An isoleucine in a loop, set between an arginine-rich helix and a largely hydrophobic one, marks this site on a DUF222 domain-containing protein from Mycobacteriales.

Target sequence: MKLDLALRELHRSETSLGRRFRRVGERHQADHDVFHLCADLAGWSDDHVRRITEAGTSHGVRLADSPPRIGQVMSSVRKMASVALGRRPEPGLLLLADLRSVYLHAAAVSVDWELLAQGAQAARDTDLLELATQCHPETLRQMEWANTMLKELAPQVLTS

Starting minibinder, 64 residues: SPKYTEEEVYHDFHETTTELLEIFNEVYGSFKRRGASKERLQAVVDYFTNAYLQIRENALRELQ

Predicted complex (target, then binder):
């Protein structure tokens, strides 16, 4: 049944989104609000991944509960880069690019939740429909945060 | 049996190396604009090359 394909795509997109939020927080550690909010929002995606993995098990779909461990060096790279680039008072094209990236990835996750919800409804799969109903609003809040940040920062960054 | 599919590993590899390249460009560009010596610029290249090789080796290990 193609609902397992929808679960696999959603698992991938939520895993990527959580990783991207964590990356943004680490790249902008000097901005305490960005750092802490990104950590919280990454946690929302981590929770969604765990719930998707559990739903996968119940539906005979194998899904890893964590991403591959190929990029472990990246935490050190981000820390070194933060030191090497210094704490310039520039809201910065880097931050705008990072916010654009998390916004677009959150939008892709939102589409994936909609696809799962529509497929689950058609298949009368109340467990998967409930999963989407509970998680999708948090994905929309992740999108809203990124959009709000873009709106606040873009005028100053793009006209400086 | 492998913990991850090939598709999962390739996707993560692509995302990780894309980020690494972005960071490289910012760090290298910053050092070059600040007039860093050839030796310092080469050290930046070497650091990022080593990071790339670690990521690639880990991805190959996951594919086995």
């Amino acid at each position: 049944m193609k609902l397992d394909l929808a679960l696999r795509e959603l698992h991938r997109s939520e895993t990527s989104l959580g990783r991207r939020f964590r990356r943004v927080g680490e790249r902008h550690q000097a901005d305490h609000d960005v750092f802490h909010l990104c950590a919280d929002l990454a946690g929302w995606s981590d929770d969604h991944v765990r719930r998707i993995t559990e739903a996968g098990t119940s539906h005979g779909v194998r899904l890893a509960d964590s991403p591959p461990r190929i990029g472990q060096v990246m935490s050190s790279v981000r820390k070194m880069a933060s030191v090497a680039l210094g704490r310039r008072p520039e809201p910065g094209l880097l931050l705008l690019a990072d916010l654009r990236s998390v916004y677009l990835h959150a939008a892709a996750v939102s589409v994936d939740w909609e696809l799962l919800a529509q497929g689950a409804q058609a298949a009368r799969d109340t467990d998967l429909l409930e999963l989407a109903t509970q998680c999708h609003p948090e994905t929309l809040r992740q999108m809203e945060w990124a959009n709000t940040m873009l709106k606040e920062l873009a005028p100053q960054v793009l006209t400086s | 049996s492998p913990k991850y599919t090939e598709e999962e590993v390739y996707h993560d590899f692509h995302e990780t190396t894309t980020e690494l390249l972005e960071i490289f460009n910012e760090v290298y560009g910053s050092f070059k604009r600040r007039g860093a010596s050839k030796e310092r610029l080469q050290a930046v290249v070497d650091y990022f090359t080593n990071a790339y090789l670690q990521i690639r080796e880990n991805a190959l290990r996951e594919l086995q």

Both binder helices meet that isoleucine, target I70, and cover the hydrophobic stretch from V73 to L85. The first also faces the target's arginines. All structures and effects on binding are computed, not measured. Each design makes changes to the template, the best binder so far, which begins as the starting sequence.

## Design 1: E19->A, Y47->I

Next to the template, the variant with E19->A and Y47->I is predicted to bind about equally well. Alanine gives up a salt bridge to target R78, and isoleucine loses most of the packing against target V77 and M80. Neither original side chain appears essential, but the template stays.

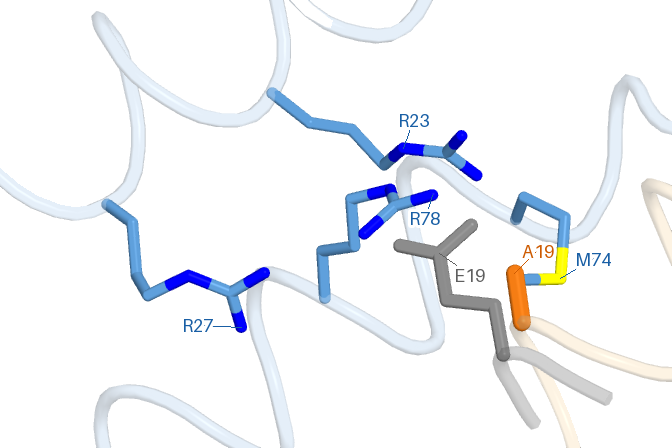
E19->A near target R23, R27, M74 and R78, with the old side chain gray, the new one orange and target residues blue. Throughout, dashed lines are the polar contacts of just the one model drawn; only those that persist from model to model count as bonds in the text.

## Design 2: F31->Y, N58->D

Here F31->Y and N58->D are examined, and modelled binding is essentially unaffected. Tyrosine loosens contact with target A84, while aspartate stays against target I70 and hydrogen-bonds to the backbone of G71 and Q72. Neither is kept.

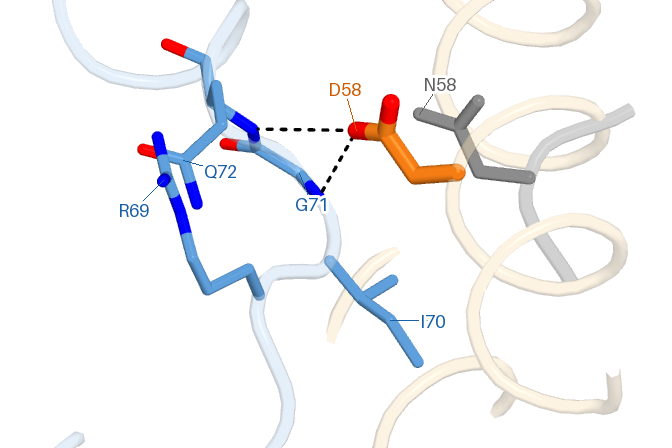
N58->D beside target R69, I70, G71 and Q72.

## Design 3: E26->N, Y47->H

E26->N with Y47->H makes no clear difference to predicted complex formation. Asparagine only grazes target L85 and R88, and histidine withdraws from target V77 and M80, again suggesting that the tyrosine is dispensable. The template stands.

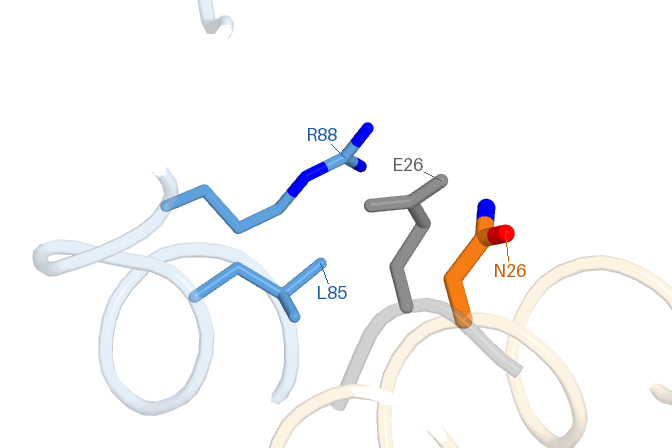
E26->N near target L85 and R88.

## Design 4: E39->A

In computed binding, the E39->A variant is unchanged. Neither side chain at this second-helix position makes lasting contact with the target, and the change is dropped.

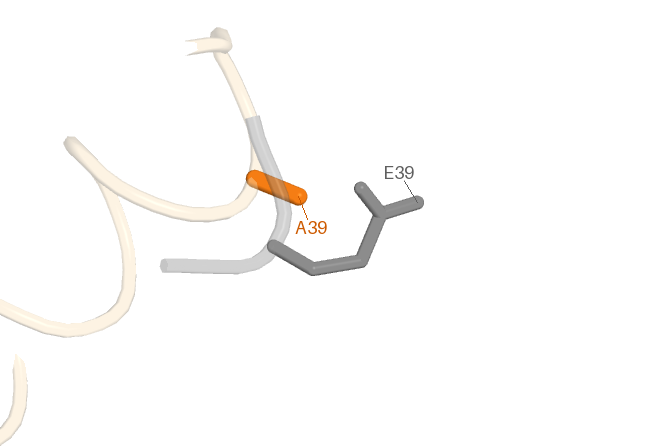
E39->A, with no target residue close enough to draw.

## Design 5: K32->Y

The K32->Y variant is expected to associate about as readily as the template. This first-helix position has no stable target contact before or after, although binder P2 gains a backbone hydrogen bond to target R62. The template is retained.

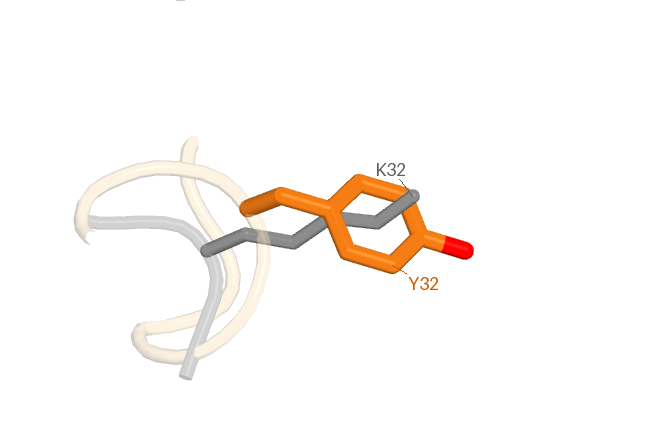
K32->Y, with no target residue nearby.

## Design 6: E15->S, I55->W

Together, E15->S and I55->W are predicted to reduce affinity sharply. In the template, E15 hydrogen-bonds to target S16 and I55 rests against target V73. The variant has no reliable pose and is discarded. Serine may be too short or tryptophan too bulky, but the effects cannot be separated.

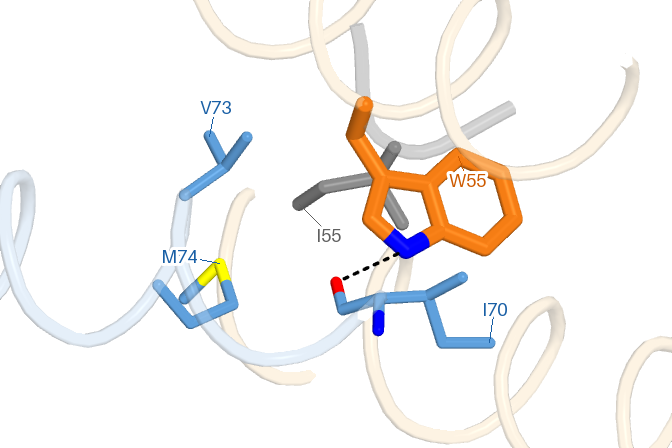
I55->W with target I70, V73 and M74.

## Design 7: A59->F

Compared with the template, the A59->F variant binds about equally well in the model. Both side chains touch target I70, so extra hydrophobic surface here seems to add little. Alanine stays.

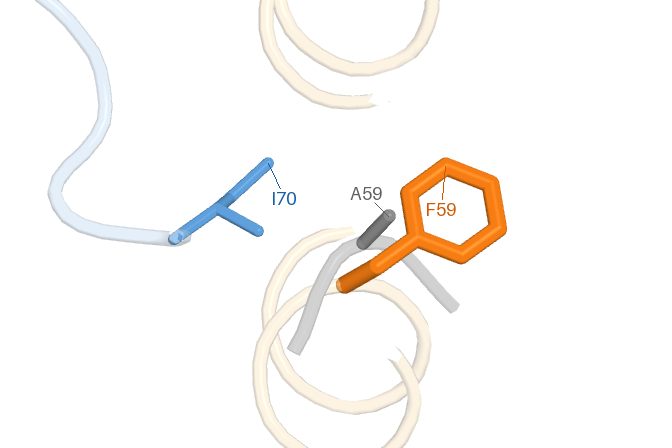
A59->F beside target I70.

## Design 8: T5->A, L20->E

This design examines T5->A and L20->E, and predicted binding is greatly diminished. Binder position 5 has no steady contact either way, whereas L20 lies against target M74 and V77. Glutamate instead pairs with target R20, R23 and R27, and the pose shifts, costing binder Y4 and D12 some loop contacts. A charge probably suits the hydrophobic patch poorly, and the new salt bridges do not compensate. Both changes are dropped.

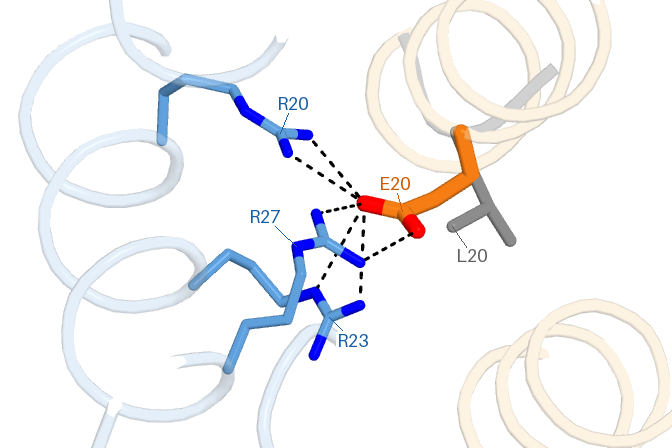
L20->E with target R20, R23 and R27, the old binder laid onto the new pose.

## Design 9: Y4->H, E22->Q

Y4->H with E22->Q has little consequence for modelled complex formation. In the binder's N-terminal loop, histidine preserves packing against target A64, P67 and P68 and one of two backbone hydrogen bonds, suggesting that another flat ring can serve. Binder position 22 stays unengaged. Neither change is adopted.

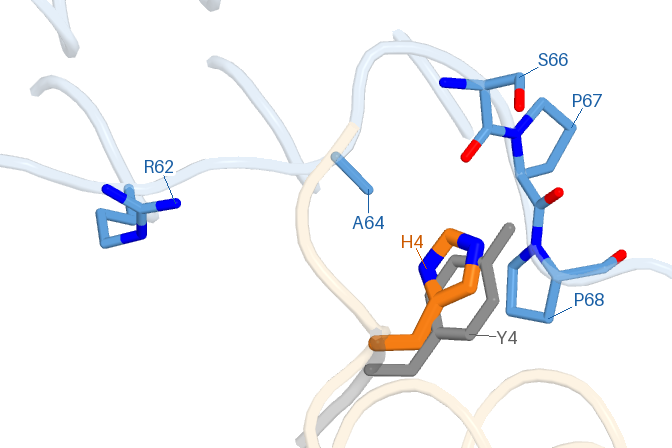
Y4->H among target R62, A64, S66, P67 and P68.

## Design 10: H11->R, R34->V

Predicted binding is unchanged for the variant with H11->R and R34->V. Arginine lies against target R12 as histidine does. Valine forfeits a hydrogen bond to the backbone of target A84, apparently an expendable edge contact. The template remains.

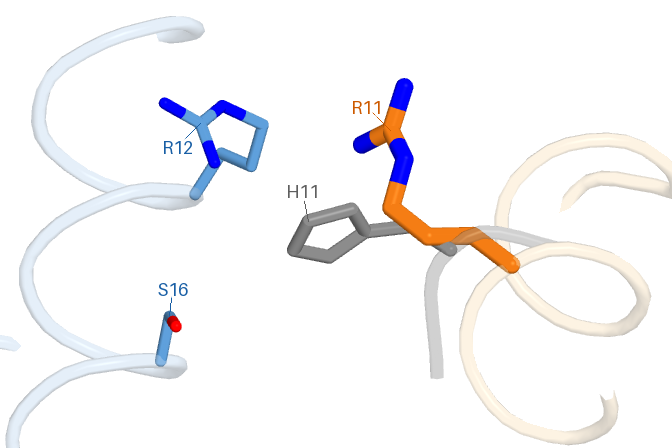
H11->R near target R12 and S16.

## Design 11: K3->T

The K3->T variant is modelled to associate as readily as the template. Either residue in this loop position merely brushes target R62, and lysine is retained.

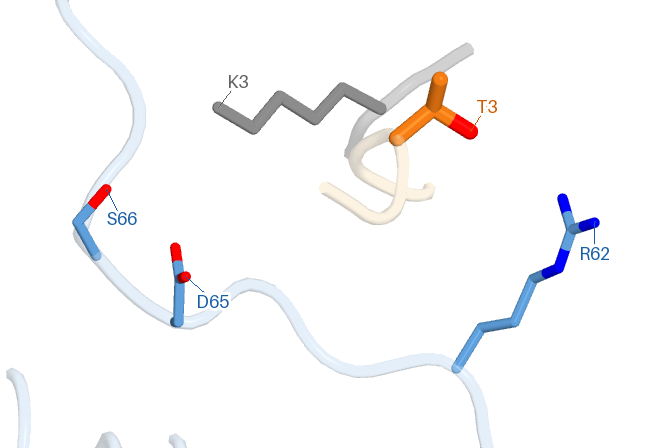
K3->T near target R62, D65 and S66.

## Design 12: E15->N, Y47->M

The pair E15->N and Y47->M is computed to be affinity-reducing. Asparagine loses the hydrogen bond to target S16, and methionine holds target M80 but not V77. Since other replacements of binder Y47 are tolerated, losing glutamate beside the target's basic helix is the likelier cause, though it is not tested alone. Neither is kept.

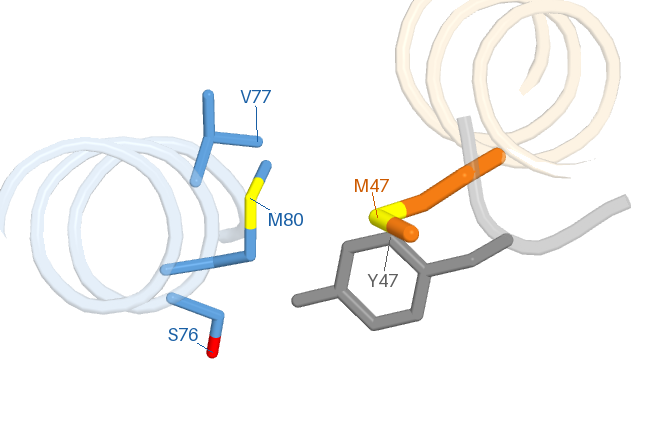
Y47->M with target S76, V77 and M80.

## Design 13: H11->E

Next to the template, the H11->E variant is predicted to bind equally well. Despite its complementary charge, glutamate forms no salt bridge with target R12 and only skims it. Histidine stays.

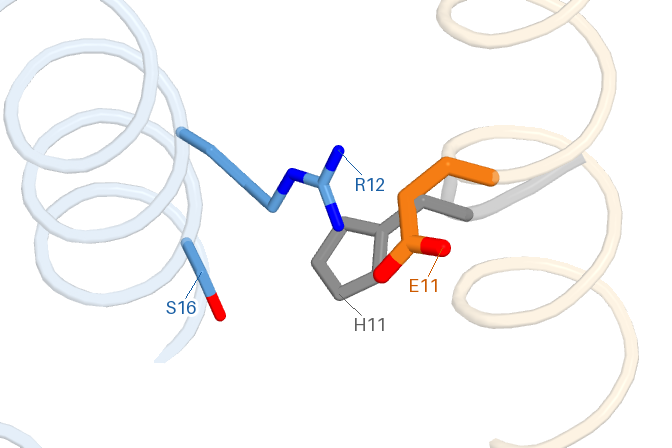
H11->E near target R12 and S16.

## Design 14: H11->F, D12->E

Here H11->F and D12->E are examined, and predicted binding is greatly enhanced. Phenylalanine covers target T15 as well as R12. Glutamate keeps aspartate's salt bridge to target R19 and its packing against P68 and I70, while also reaching P67. Elsewhere, binder E8 and E22 gain salt bridges to target R62 and R20, respectively.

A nonpolar ring and a longer acid plausibly fit the first helix more closely to the target, although neither can be credited alone. This design becomes the template.

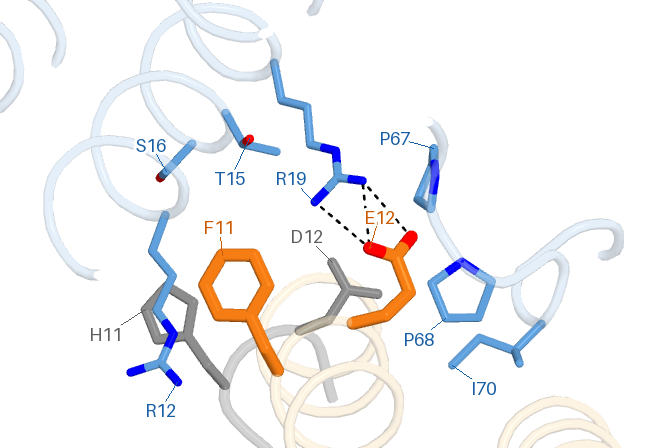
H11->F and D12->E with target R12, T15, S16, R19, P67, P68 and I70.

## Design 15: K32->Y

On the new template, K32->Y brings a gain in predicted complex formation. Neither residue steadily touches the target, so the contacts do not explain why a change that is neutral in design 5 helps here. It is carried forward.

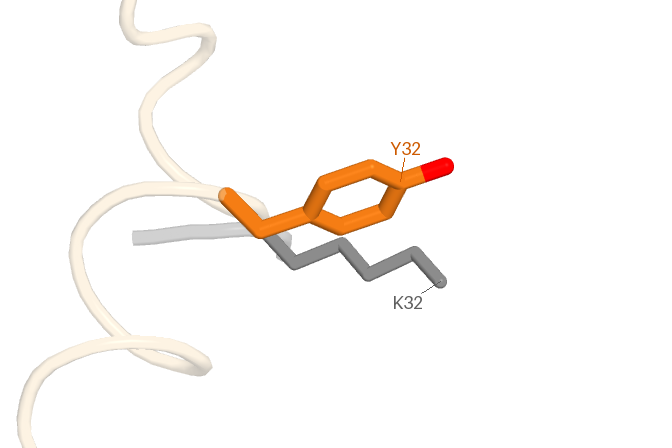
K32->Y, with no target residue within drawing range.

## Design 16: Y4->I, F13->Y

In modelled binding, the variant with Y4->I and F13->Y is severely impaired. Isoleucine retains only target P68, losing the packing against A64 and P67 and both backbone hydrogen bonds. The new tyrosine scarcely reaches target I70, and salt bridges to target R62 and R23 disappear. Either change could loosen the hold on the target loop, and both are discarded.

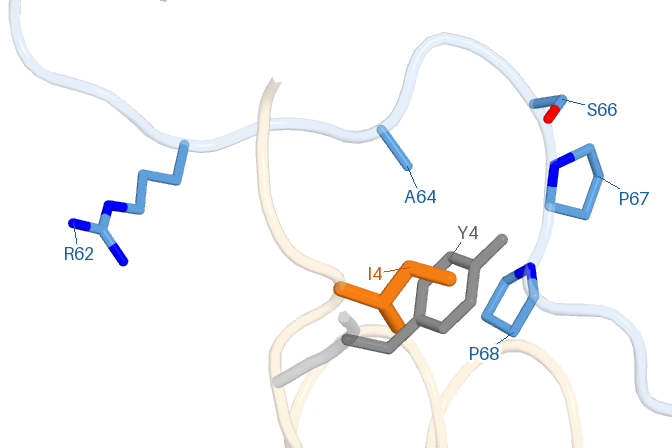
Y4->I among target R62, A64, S66, P67 and P68.

## Design 17: V9->I, N58->T

The variant with V9->I and N58->T is expected to associate far less readily than the template. Binder position 9 remains at the fringe of target P68 and I70. Threonine still touches target I70 but lacks asparagine's hydrogen bonds to that residue's backbone and to Q72. The tolerated aspartate of design 2 also bonds to this stretch, so polar reach may matter, though V9->I could contribute. The template stands.

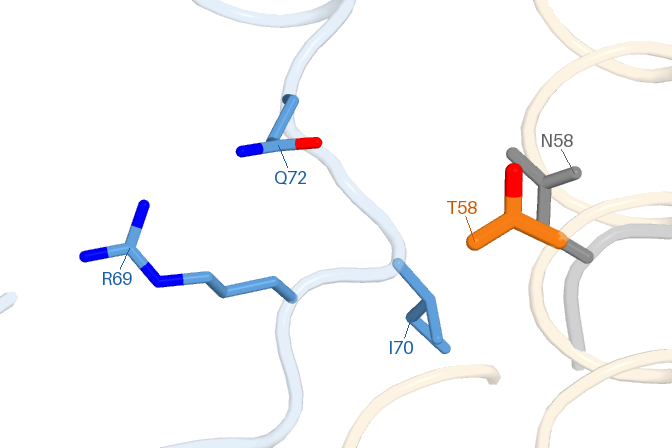
N58->T beside target R69, I70 and Q72.

## Design 18: F11->S, I55->L

F11->S with I55->L is predicted to be strongly affinity-reducing. Serine gives up the ring's packing against target R12 and T15. Leucine keeps target I70 and V73 and adds G71 and M74, while binder A51 loses target V73. Removing the ring is a plausible cause, but leucine's different shape may also disturb the fit. Neither is kept.

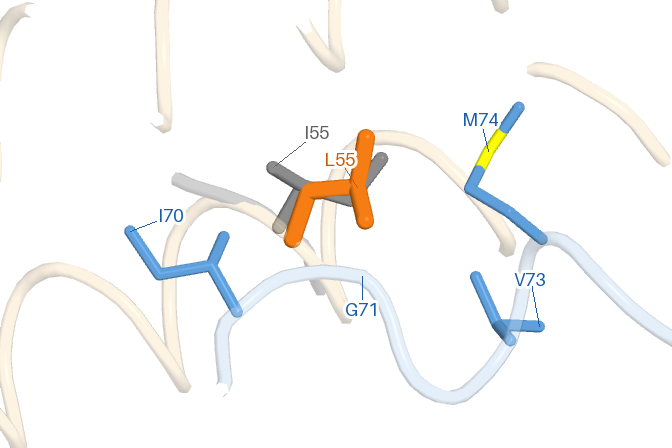
I55->L with target I70, G71, V73 and M74.

## The final design

Design 15 is the best overall. It carries H11->F, D12->E and K32->Y, and is predicted to bind far better than the start.

Final sequence: SPKYTEEEVYFEFHETTTELLEIFNEVYGSFYRRGASKERLQAVVDYFTNAYLQIRENALRELQ

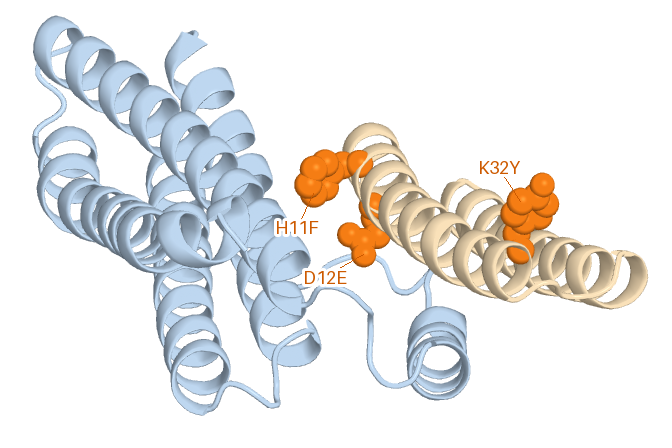
The final complex, with the target pale blue, the binder pale orange and the side chains from H11->F, D12->E and K32->Y as orange spheres.

## What the target wants

Along the target's basic helix, the predictions favor binder F11 against R12 and T15, together with glutamates at binder positions 12 and 15 facing target R19. At the target loop, they favor a hydrogen-bonding ring at binder position 4 and asparagine or aspartate at 58. Nonpolar F13, L20 and I55 on the binder cover target I70, V73, M74 and V77. Most of these preferences are inferred from paired changes, and binder Y32 helps only on the template with F11 and E12, for no evident reason.

Binder positions 19, 34, 47 and 59 touch the target yet tolerate the replacements tried. The predictions argue against a charge at binder position 20 and, less certainly, against losing the ring at 4 or F11, shortening E15, placing threonine at 58, or reshaping V9, F13 or I55.